# Residue by Residue: A Nanobody against Cytidine Deaminase

The target was cytidine deaminase, and the binder was a nanobody. Residues are numbered sequentially along each chain as shown.

Target sequence: MAIDLIRSAIEASQNAYVPYSHFPIGAAVKAKDGQIYQGCNIENASFGLTNCGERTAIFKAISEGQRDLEEIAIYGETQEPISPCGACRQVMAEFFEPTAQVTLAAKDGRTAKMTVGDLLPYSFLDLK

Starting nanobody, the first reference: QVQLVEYGGGSVQAGGYLRLSCVASGSISSFFLMGWYRQAPGKERELVASIISDGSTYYADSVKGRFTISRDNAKNTVYLQMNSLKPEDTAVYYCAAAEHYHLENMYWGQGTQVTVSS

The predicted pose of the binder on its target:
């Protein structure tokens, strides 16, 4: 259920390592077998080595052997839901079907819902 | 290419004030995060204050209540009002901007010197 996944993303954000931005982000990925994988942003003094919460969650699921990812929720303590960057959208396109649900959650219960296809309608997969 | 230019640095007596501004220009027209970092001689660069696109702010404990960050998204400009300045605030202040919250493409200005005399 999307509400349970949002709760998981919020829980994940509490573990964020964000000394450089102080804006924690959490994410939760649900596989077809019902398993949920959490991730949070993990910053680094070399900013190019920073790993976002959504990629952390996706890579955790994949490294645990999952190949059928169904849904993802992303939470930030912001006034409006914020979208993943282009790199994170491309990672989503690699592992999710275009119809897979993406929920972007902000504080006070604000959400935006879309599909992976909505985020990257002309992905590298389509251009090859 | 993105270019960040800081303005408003200088020398001031303790208890004084300065206002820094930073204008971002180039191929990116909007930023999720803009902020100010500082580096004193022999010390590591530290976050002073930041502001994200929805107006939410962060301040380091050492500057809370004395510094105010604001931004004008239409001009891609970030400001730092620095009141009740202390000698410990002496540093090179750097403007920084990131397109997104995971920071992998952080852009930096050249820095502007702030010197606070006792």
């Amino acid at each position: 259920m999307a509400i349970d996944l949002i709760r998981s993303a919020i829980e994940a954000s509490q573990n964020a390592y964000v000394p450089y931005s102080h804006f924690p982000i959490g994410a939760a990925v649900k596989a077809k077998d019902g398993q949920i994988y959490q991730g949070c942003n993990i910053e680094n003094a070399s900013f190019g080595l920073t790993n976002c919460g959504e990629r952390t969650a996706i890579f955790k699921a994949i490294s645990e052997g999952q190949r059928d990812l169904e849904e993802i929720a992303i939470y930030g303590e912001t006034q409006e839901p914020i979208s993943p960057c282009g790199a994170c959208r491309q990672v989503m396109a690699e592992f999710f079907e275009p119809t897979a649900q993406v929920t972007l959650a902000a504080k006070d219960g604000r959400t935006a819902k879309m599909t992976v296809g909505d985020l990257l309608p002309y992905s590298f997969l389509d251009l090859k | 290419q993105v270019q960040l230019v800081e303005y408003g640095g200088g020398s001031v007596q303790a208890g004084g004030y300065l206002r820094l501004s930073c204008v971002a220009s180039g191929s990116i027209s909007s930023f999720f995060l803009m902020g100010w970092y500082r580096q004193a001689p022999g010390k590591e660069r530290e976050l002073v204050a930041s502001i994200i696109s929805d107006g939410s702010t962060y301040y380091a404990d050492s500057v809370k209540g004395r510094f105010t960050i604001s931004r004008d998204n239409a001009k891609n400009t970030v400001y730092l009002q620095m009141n009740s300045l202390k000698p410990e605030d002496t540093a090179v202040y750097y403007c920084a901007a990131a397109e997104h919250y995971h920071l992998e493409n952080m852009y930096w200005g050249q820095g502007t010197q702030v010197t606070v005399s006792s």

Structures and outcomes alike were computed; no binding was measured.

## 1. Trial 1: p.Asp54Gly + p.Glu104Tyr

Asp54 sat in the binder's CDR2, where its side chain hydrogen-bonded to the backbone of the target's Gln79 and packed against that residue. Glu104, in CDR3, formed a salt bridge with the target's Arg55.

Honestly, the p.Asp54Gly + p.Glu104Tyr mutant looked like a step backward in the predictions, and the reference stayed as it was. The variant's pose was too uncertain to read new contacts. A likely reason is that glycine has no side chain to reach Gln79 and tyrosine has no negative charge to pair with Arg55, though the two effects could not be separated.

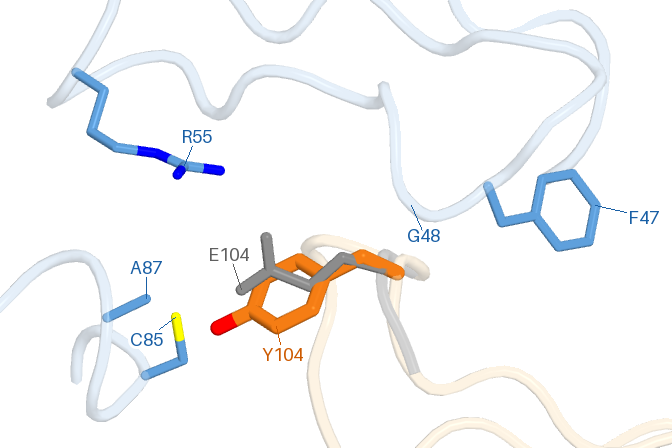
Close-up of p.Glu104Tyr with the target's Phe47, Arg55 and Cys85; the old side chain is gray, the new one orange and the target's residues blue. Throughout, dashed lines are the polar contacts of just the one model drawn; a bond that most other predictions lack is treated as absent in the text.

## 2. Trial 2: p.Ser50Leu + p.His102Lys

Ser50, in CDR2, made only slight contact with the target's Ser21 and Phe23. His102, in CDR3, packed against the target's Cys52 and Cys85.

p.Ser50Leu + p.His102Lys vs. the reference: predicted to be weaker. The reference was kept. No reliable contacts could be read for either new side chain. Lysine's flexible, charged chain was probably a poor substitute for a ring resting on two cysteines, but the leucine may have contributed as well.

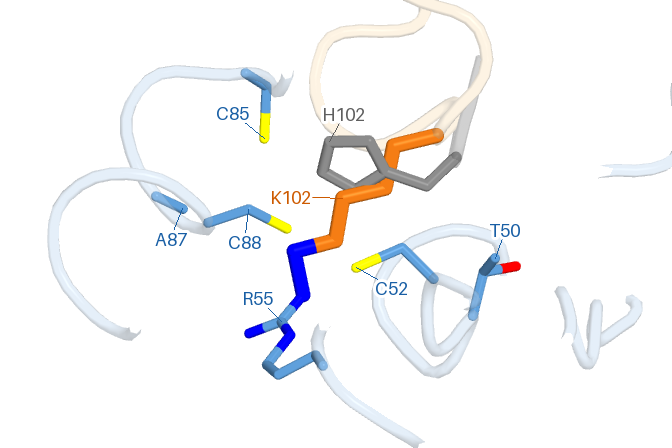
Close-up of p.His102Lys with the target's Cys52, Arg55 and Cys85.

## 3. Trial 3: p.Ser56Asp

Ser56, another CDR2 residue, lightly touched the target's Phe23 and Gln79.

Introduced into the binder, p.Ser56Asp gave a predicted affinity that was conserved, about the same as the reference, which therefore stayed in place. The new aspartate formed a salt bridge with the target's Lys107. Opposite charges suit each other, yet this added contact brought no predicted gain. Perhaps the attraction was offset by the cost of taking a charged group out of water.

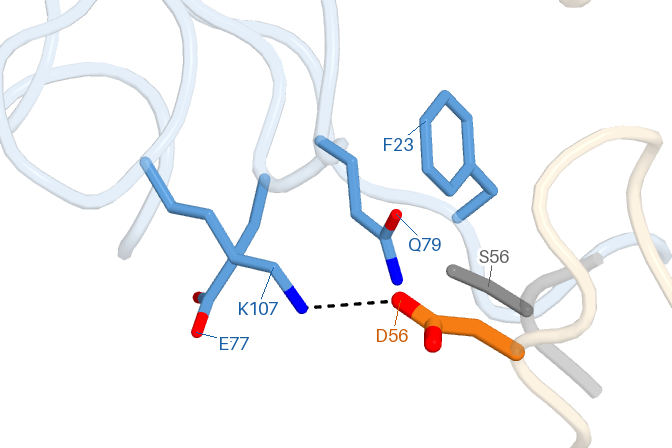
Close-up of p.Ser56Asp with the target's Phe23, Gln79 and Lys107.

## 4. Trial 4: p.Met106His

Met106 lay in CDR3 and packed against the target's Phe47.

Honestly, the p.Met106His mutant looked like an improvement in the predictions, and it became the new reference. His106 still packed against Phe47, so the direct contact did not explain the gain. The neighbors changed more: the binder's Tyr37 now packed against the target's Tyr20 and Phe47, and the side chain of Ser50 hydrogen-bonded to the backbone of the target's Ser21. In exchange, the binder's Leu103 lost its packing on Ser21. These added contacts may account for the result.

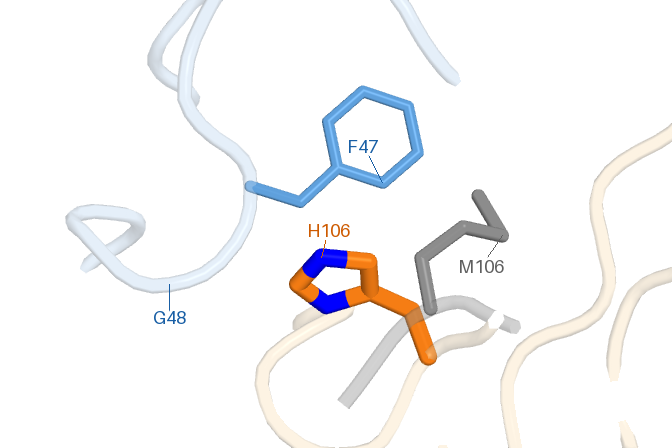
Close-up of p.Met106His with the target's Phe47 and Gly48.

## 5. Trial 5: p.Tyr58Phe + p.Tyr101Gly

Tyr58, in CDR2, packed against the target's His22. Tyr101, in CDR3, packed against the target's Ile25, Glu54 and Ile82 and hydrogen-bonded to Glu54.

p.Tyr58Phe + p.Tyr101Gly vs. the reference: far weaker, as predicted. The reference with His106 was retained. The modeled pose was too unsure to show what replaced the old contacts. Glycine offers no side chain to fill the space of a tyrosine, which probably hurt, but the pairing leaves the share due to Phe58 unknown.

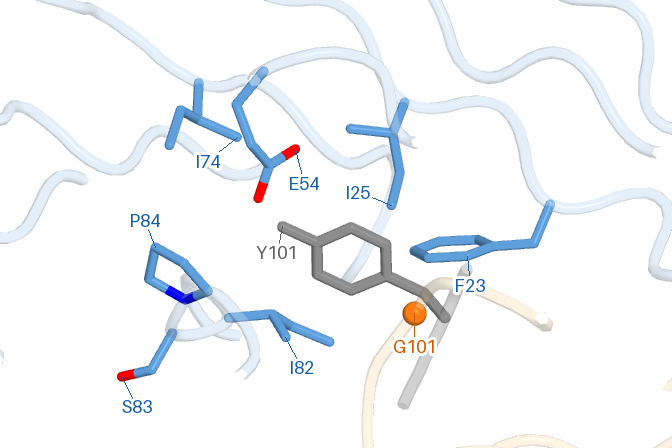
Close-up of p.Tyr101Gly with the target's Ile25, Glu54 and Ile82.

## 6. Trial 6: p.Tyr58Leu + p.Leu103Ser

Tyr58 again packed against the target's His22. Leu103, in CDR3, packed against the target's Glu43 and Phe47.

Introduced into the binder, p.Tyr58Leu + p.Leu103Ser gave a predicted affinity that was severely compromised, and the reference did not change. Neither new residue had a dependable modeled position. Serine is smaller and more polar than leucine, so it was likely a weaker partner for Phe47; leucine at position 58 also gave up an aromatic ring. The trial cannot divide the loss between them.

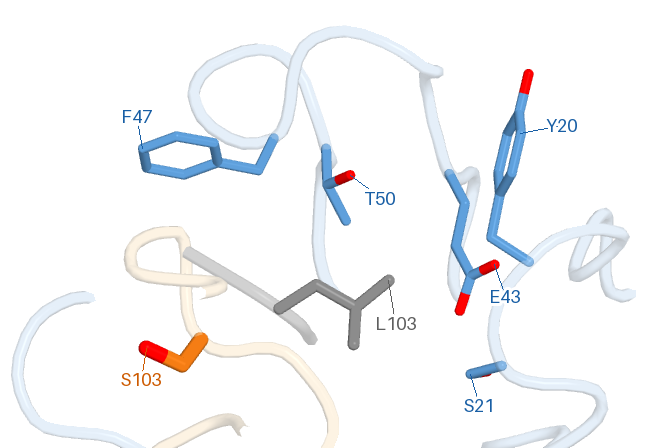
Close-up of p.Leu103Ser with the target's Glu43 and Phe47.

## 7. Trial 7: p.Asp54Thr + p.His106Tyr

Asp54 still reached the backbone of the target's Gln79 with a hydrogen bond and packed on that residue. His106, carried forward from the earlier replacement, packed against the target's Phe47.

Honestly, the p.Asp54Thr + p.His106Tyr mutant looked like a step backward in the predictions, so the reference held. Tyr106 packed against Phe47 and also Gly48, but Thr54 kept no lasting contact with the target. The binder's pose moved too: Phe32 exchanged the target's Ile82 for Ser21, Leu33 reached Phe47, and Tyr37 left Tyr20 to hydrogen-bond to the backbone of Ala45. The larger tyrosine may have forced some of this shift, though the loss of Asp54 is an equally possible cause.

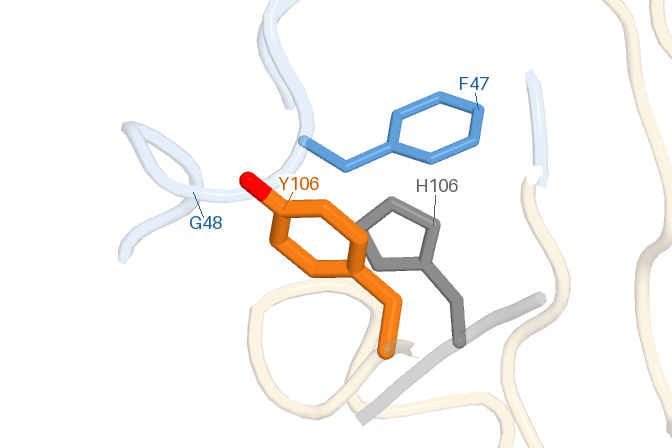
Close-up of p.His106Tyr with the target's Phe47 and Gly48.

## 8. Trial 8: p.Ile52Thr

Ile52, in CDR2, packed against the target's Phe23.

p.Ile52Thr vs. the reference: weaker, by prediction. The isoleucine was kept. The new contacts could not be read with confidence. Because this was a single replacement, the predicted loss belongs to position 52. Threonine is more polar than isoleucine, which plausibly made it a poorer match for the greasy ring of Phe23.

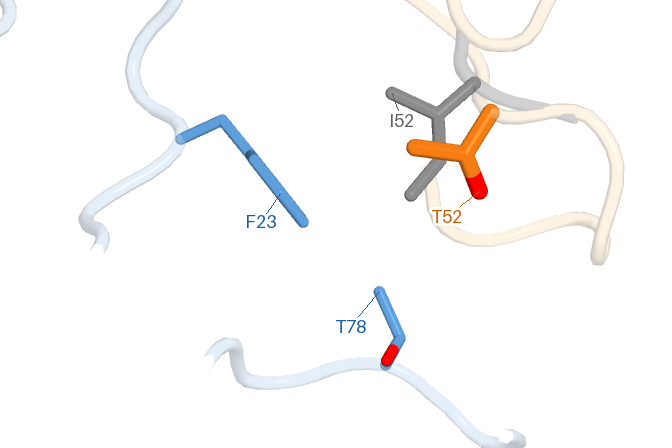
Close-up of p.Ile52Thr with the target's Phe23 and Thr78.

## 9. Trial 9: p.Tyr101Phe + p.Leu103Tyr

Tyr101 packed against the target's Ile25, Glu54 and Ile82, with a hydrogen bond to Glu54. Leu103 packed against the target's Glu43 and Phe47.

Introduced into the binder, p.Tyr101Phe + p.Leu103Tyr gave a predicted affinity that was compromised, and the reference remained the same. Phenylalanine lacks the hydroxyl group of tyrosine, while the new Tyr103 added one. With no trustworthy pose for either residue, the contacts did not show which change mattered.

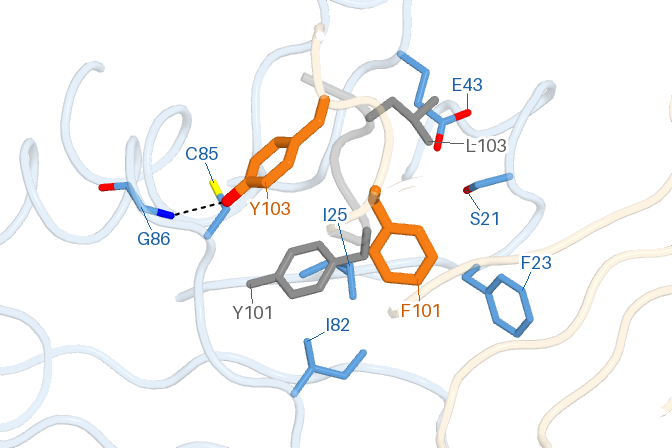
Close-up of p.Tyr101Phe + p.Leu103Tyr with the target's Phe23, Ile25, Glu43 and Ile82.

## 10. Trial 10: p.Tyr101Met + p.Leu103Phe

The same two CDR3 positions were replaced again. In the reference, Tyr101 touched the target's Ile25, Glu54 and Ile82 and hydrogen-bonded to Glu54, while Leu103 packed on the target's Glu43 and Phe47.

Honestly, the p.Tyr101Met + p.Leu103Phe mutant looked like an improvement in the predictions, and both replacements were carried forward. Met101 gave up Glu54 and packed on the target's Phe23 and Ile25. Phe103 spread over Tyr20, Ser21, Glu43, Phe47 and Thr50. Elsewhere, the binder's Leu47 gained Tyr20, Asp54 gained Glu80 and Ser56 gained Phe23. The broad nonpolar ring at 103 probably helped, but the pair was not separated here. The hydrogen bond to Glu54 was evidently dispensable in this combination.

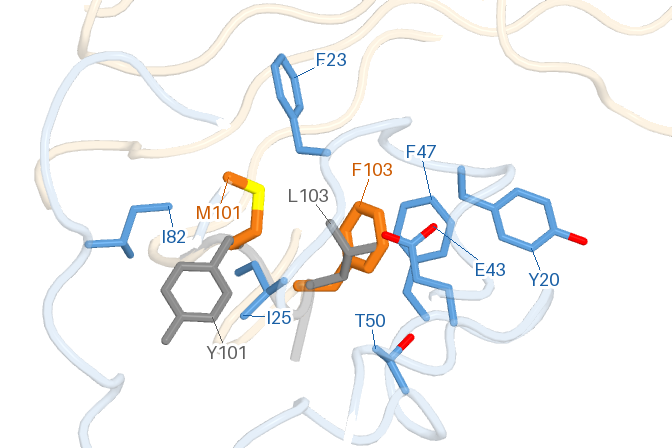
Close-up of p.Tyr101Met + p.Leu103Phe with the target's Tyr20, Phe23, Ile25 and Phe47.

## 11. Trial 11: p.Ser56Ile + p.His106Ile

In the new reference, Ser56 packed against the target's Phe23 and hydrogen-bonded to Gln79. His106 packed against the target's Phe47.

p.Ser56Ile + p.His106Ile vs. the reference: predicted to be much weaker. Neither replacement was kept. The variant's contacts were too uncertain to interpret. Isoleucine's side chain cannot hydrogen-bond, so the link from position 56 to Gln79 was probably lost; replacing the ring at 106 may have done further harm.

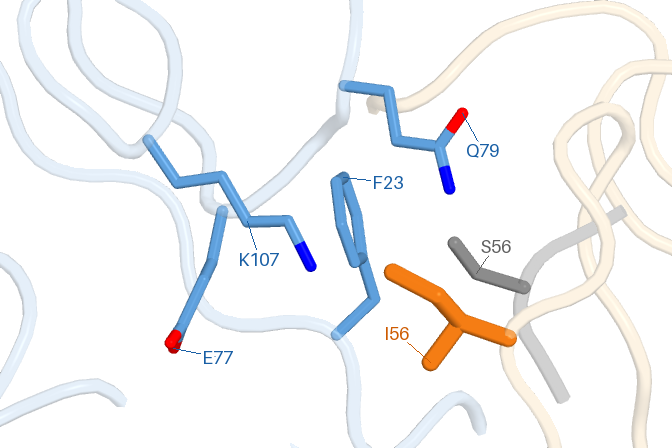
Close-up of p.Ser56Ile with the target's Phe23, Gln79 and Lys107.

## 12. Trial 12: p.Leu33Asp + p.Ser56Phe

Leu33, in CDR1, packed against the target's Ser21 and Phe23. Ser56 packed on Phe23 as well and hydrogen-bonded to the target's Gln79.

Introduced into the binder, p.Leu33Asp + p.Ser56Phe gave a predicted affinity that was badly compromised, and the reference stood. No firm contacts emerged for the new residues. A charged aspartate was likely ill suited to packing against Phe23, and the bulky phenylalanine could not replace serine's hydrogen bond. Their separate costs remain unknown.

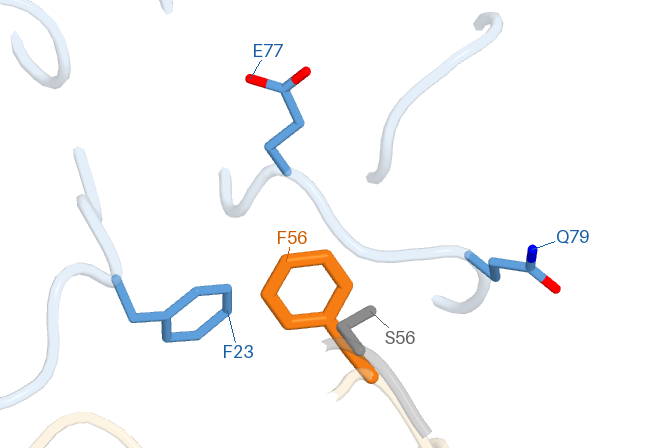
Close-up of p.Ser56Phe with the target's Phe23 and Gln79.

## 13. Trial 13: p.Thr57Gln + p.Tyr59Gln

Both residues sat in or beside the end of CDR2. Thr57 grazed the target's Phe23, and Tyr59 had no lasting contact with the target.

Honestly, the p.Thr57Gln + p.Tyr59Gln mutant looked like an improvement in the predictions, and both glutamines entered the reference. Yet Gln57 still only grazed Phe23, and Gln59 still had no lasting contact. The interface therefore did not explain the gain, nor did the trial show which glutamine mattered.

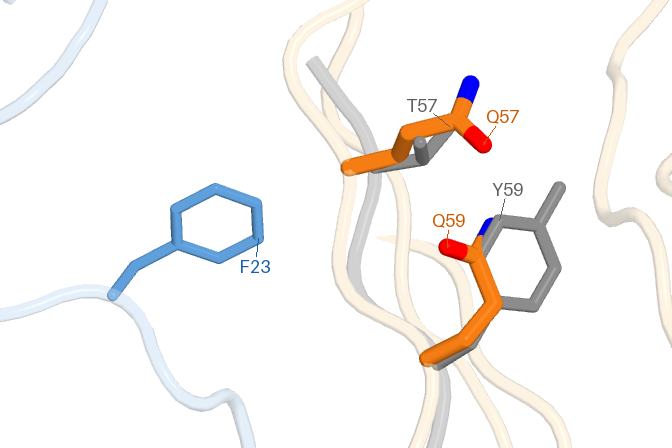
Close-up of p.Thr57Gln + p.Tyr59Gln with the target's Phe23.

## 14. Trial 14: p.Ile52Gln + p.Tyr58His

Ile52 packed against the target's Phe23 and Thr78, and Tyr58 packed against the target's His22.

p.Ile52Gln + p.Tyr58His vs. the reference: far weaker in the prediction. The reference was unchanged. Gln52 kept Phe23 but lost Thr78, while His58 still packed on His22. Nearby, the binder's Asp54 lost its hydrogen bonds to the backbone of Gln79 and Glu80, along with its packing on Gln79. Polar glutamine was probably a poorer fit than isoleucine beside Phe23, but the disturbance at Asp54 could have come from either replacement.

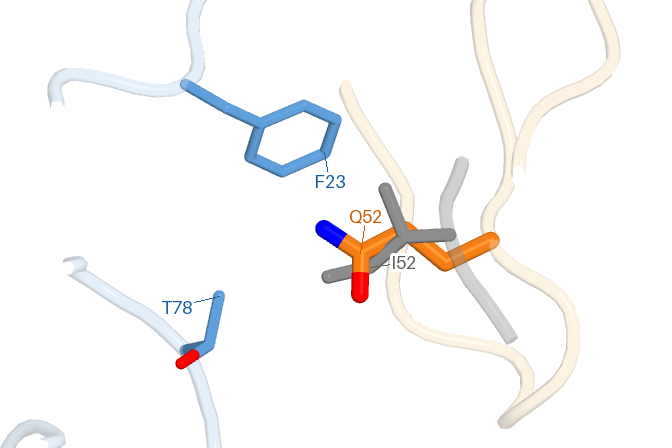
Close-up of p.Ile52Gln with the target's Phe23 and Thr78.

## 15. Trial 15: p.Asp54Trp

In the reference, the side chain of Asp54 hydrogen-bonded to the backbone of the target's Gln79 and Glu80, and it packed against both residues.

Introduced into the binder, p.Asp54Trp gave a predicted affinity that was greatly compromised, so aspartate was retained. The tryptophan had no dependable pose. This single replacement isolated position 54: a large aromatic group probably could not stand in for a small, charged side chain that bonded to two neighboring backbone sites.

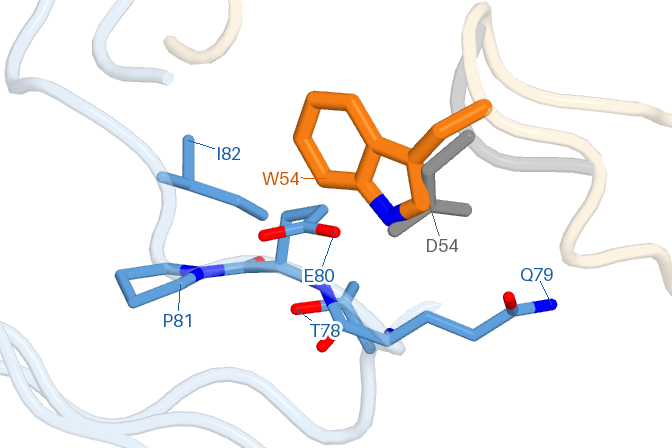
Close-up of p.Asp54Trp, laid onto the earlier design's pose, with the target's Gln79 and Glu80.

## 16. Trial 16: p.Glu104Asp

By this stage, Glu104 packed against the target's Cys85 rather than showing its original salt bridge with Arg55.

Honestly, the p.Glu104Asp mutant looked like a wash in the predictions, and the reference kept its glutamate. Asp104 also packed against Cys85. The two side chains share a negative charge and differ modestly in length, which fits the nearly unchanged outcome.

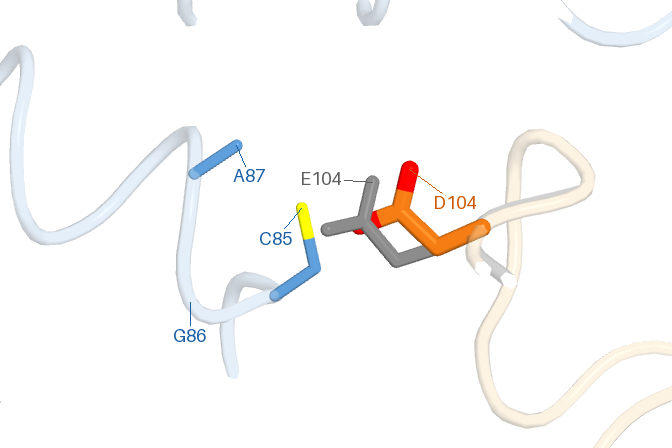
Close-up of p.Glu104Asp with the target's Cys85, Gly86 and Ala87.

## 17. Trial 17: p.Phe103Leu + p.Glu104Ala

Phe103 packed against the target's Tyr20, Ser21, Glu43, Phe47 and Thr50. Its neighbor Glu104 packed against the target's Cys85.

p.Phe103Leu + p.Glu104Ala vs. the reference: predicted to be far weaker. Both original residues stayed. Leu103 kept only Glu43 and Phe47, and Ala104 had no lasting target contact. The binder's Leu47 gained His22 and its His102 gained Cys85, but Leu33 lost Ser21. The smaller side chains probably left less surface buried, although the trial did not apportion the loss.

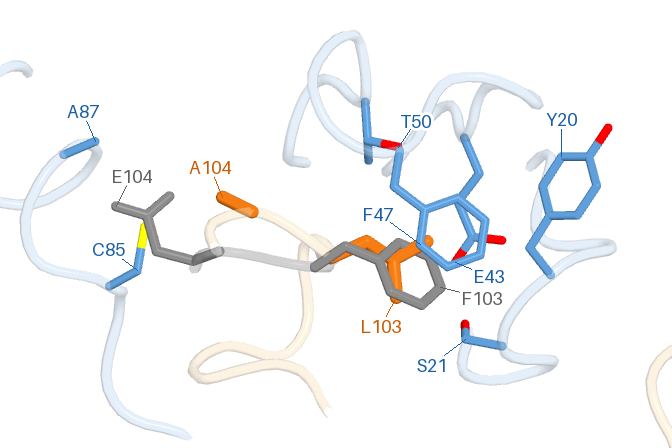
Close-up of p.Phe103Leu + p.Glu104Ala with the target's Tyr20, Phe47, Thr50 and Cys85.

## 18. Trial 18: p.Gln57Thr + p.Phe103Leu

Gln57 grazed the target's Phe23. Phe103 covered the target's Tyr20, Ser21, Glu43, Phe47 and Thr50.

Introduced into the binder, p.Gln57Thr + p.Phe103Leu gave a predicted affinity that was strongly compromised, and the reference was preserved. Thr57 grazed Phe23 just as glutamine had, whereas Leu103 again kept only Glu43 and Phe47. The binder's His102 gained Cys85 as Glu104 lost it. The reduced reach of leucine was a plausible cause, but a contribution from position 57 could not be excluded.

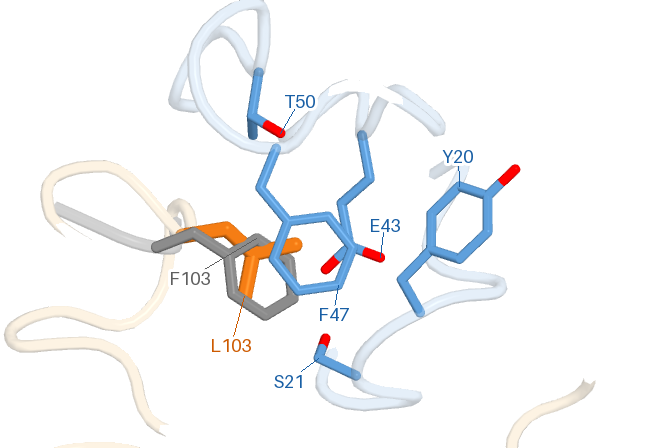
Close-up of p.Phe103Leu with the target's Tyr20, Ser21, Phe47 and Thr50.

## The Overall Best

The best design was the reference set in Trial 13. It carried p.Met106His, p.Tyr101Met, p.Leu103Phe, p.Thr57Gln and p.Tyr59Gln, and was predicted to bind far better than the start. Confidence in its modeled interface was moderate.

Final nanobody: QVQLVEYGGGSVQAGGYLRLSCVASGSISSFFLMGWYRQAPGKERELVASIISDGSQYQADSVKGRFTISRDNAKNTVYLQMNSLKPEDTAVYYCAAAEHMHFENHYWGQGTQVTVSS

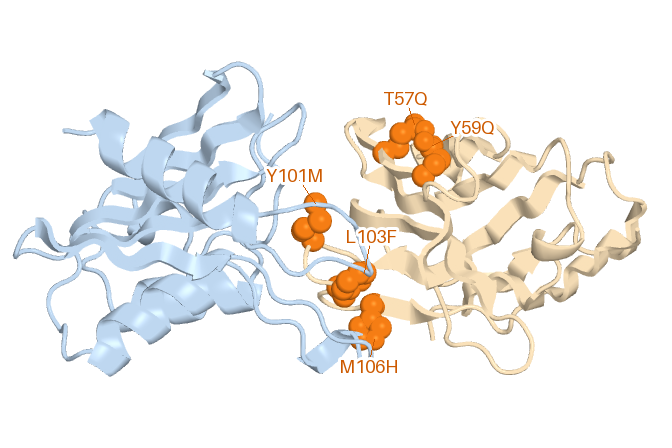
The whole final complex, with the target pale blue, the binder pale orange and the side chains that differ from the start shown as orange spheres.

## What This Target Wants from a Binder

The predictions favored a nonpolar surface around the target's Phe23 and Phe47. At binder position 52, isoleucine was preferred: threonine alone was worse, and glutamine failed in a pair. Leucine at 33 packed on the same Phe23, and its one replacement, a paired aspartate, fared far worse. At 103, phenylalanine was favored for its wide contact; both paired returns to leucine were far worse. Methionine at 101 succeeded alongside Phe103, so its own share is unsettled.

Polar groups mattered at the edge. Aspartate at 54 was favored for its hydrogen bonds to the backbone of the target's Gln79 and Glu80; tryptophan alone was far worse, and glycine and threonine fell short in pairs. At 56, a small polar residue was the safer choice: aspartate alone was neutral in an earlier reference, while isoleucine and phenylalanine failed in pairs. At 104, the predictions tolerated either acidic residue.

Histidine at 106 was favored over methionine, and tyrosine and isoleucine did not improve on it in their pairs. Tyrosine at 58 was best left alone, since every replacement there belonged to a far weaker pair. The glutamines at 57 and 59 were favored together, for reasons the contacts did not reveal.

What the predictions advised against was charge facing Phe23, lost bulk at 103, and any exchange of Asp54 for a side chain that could not keep its hold on the target's backbone.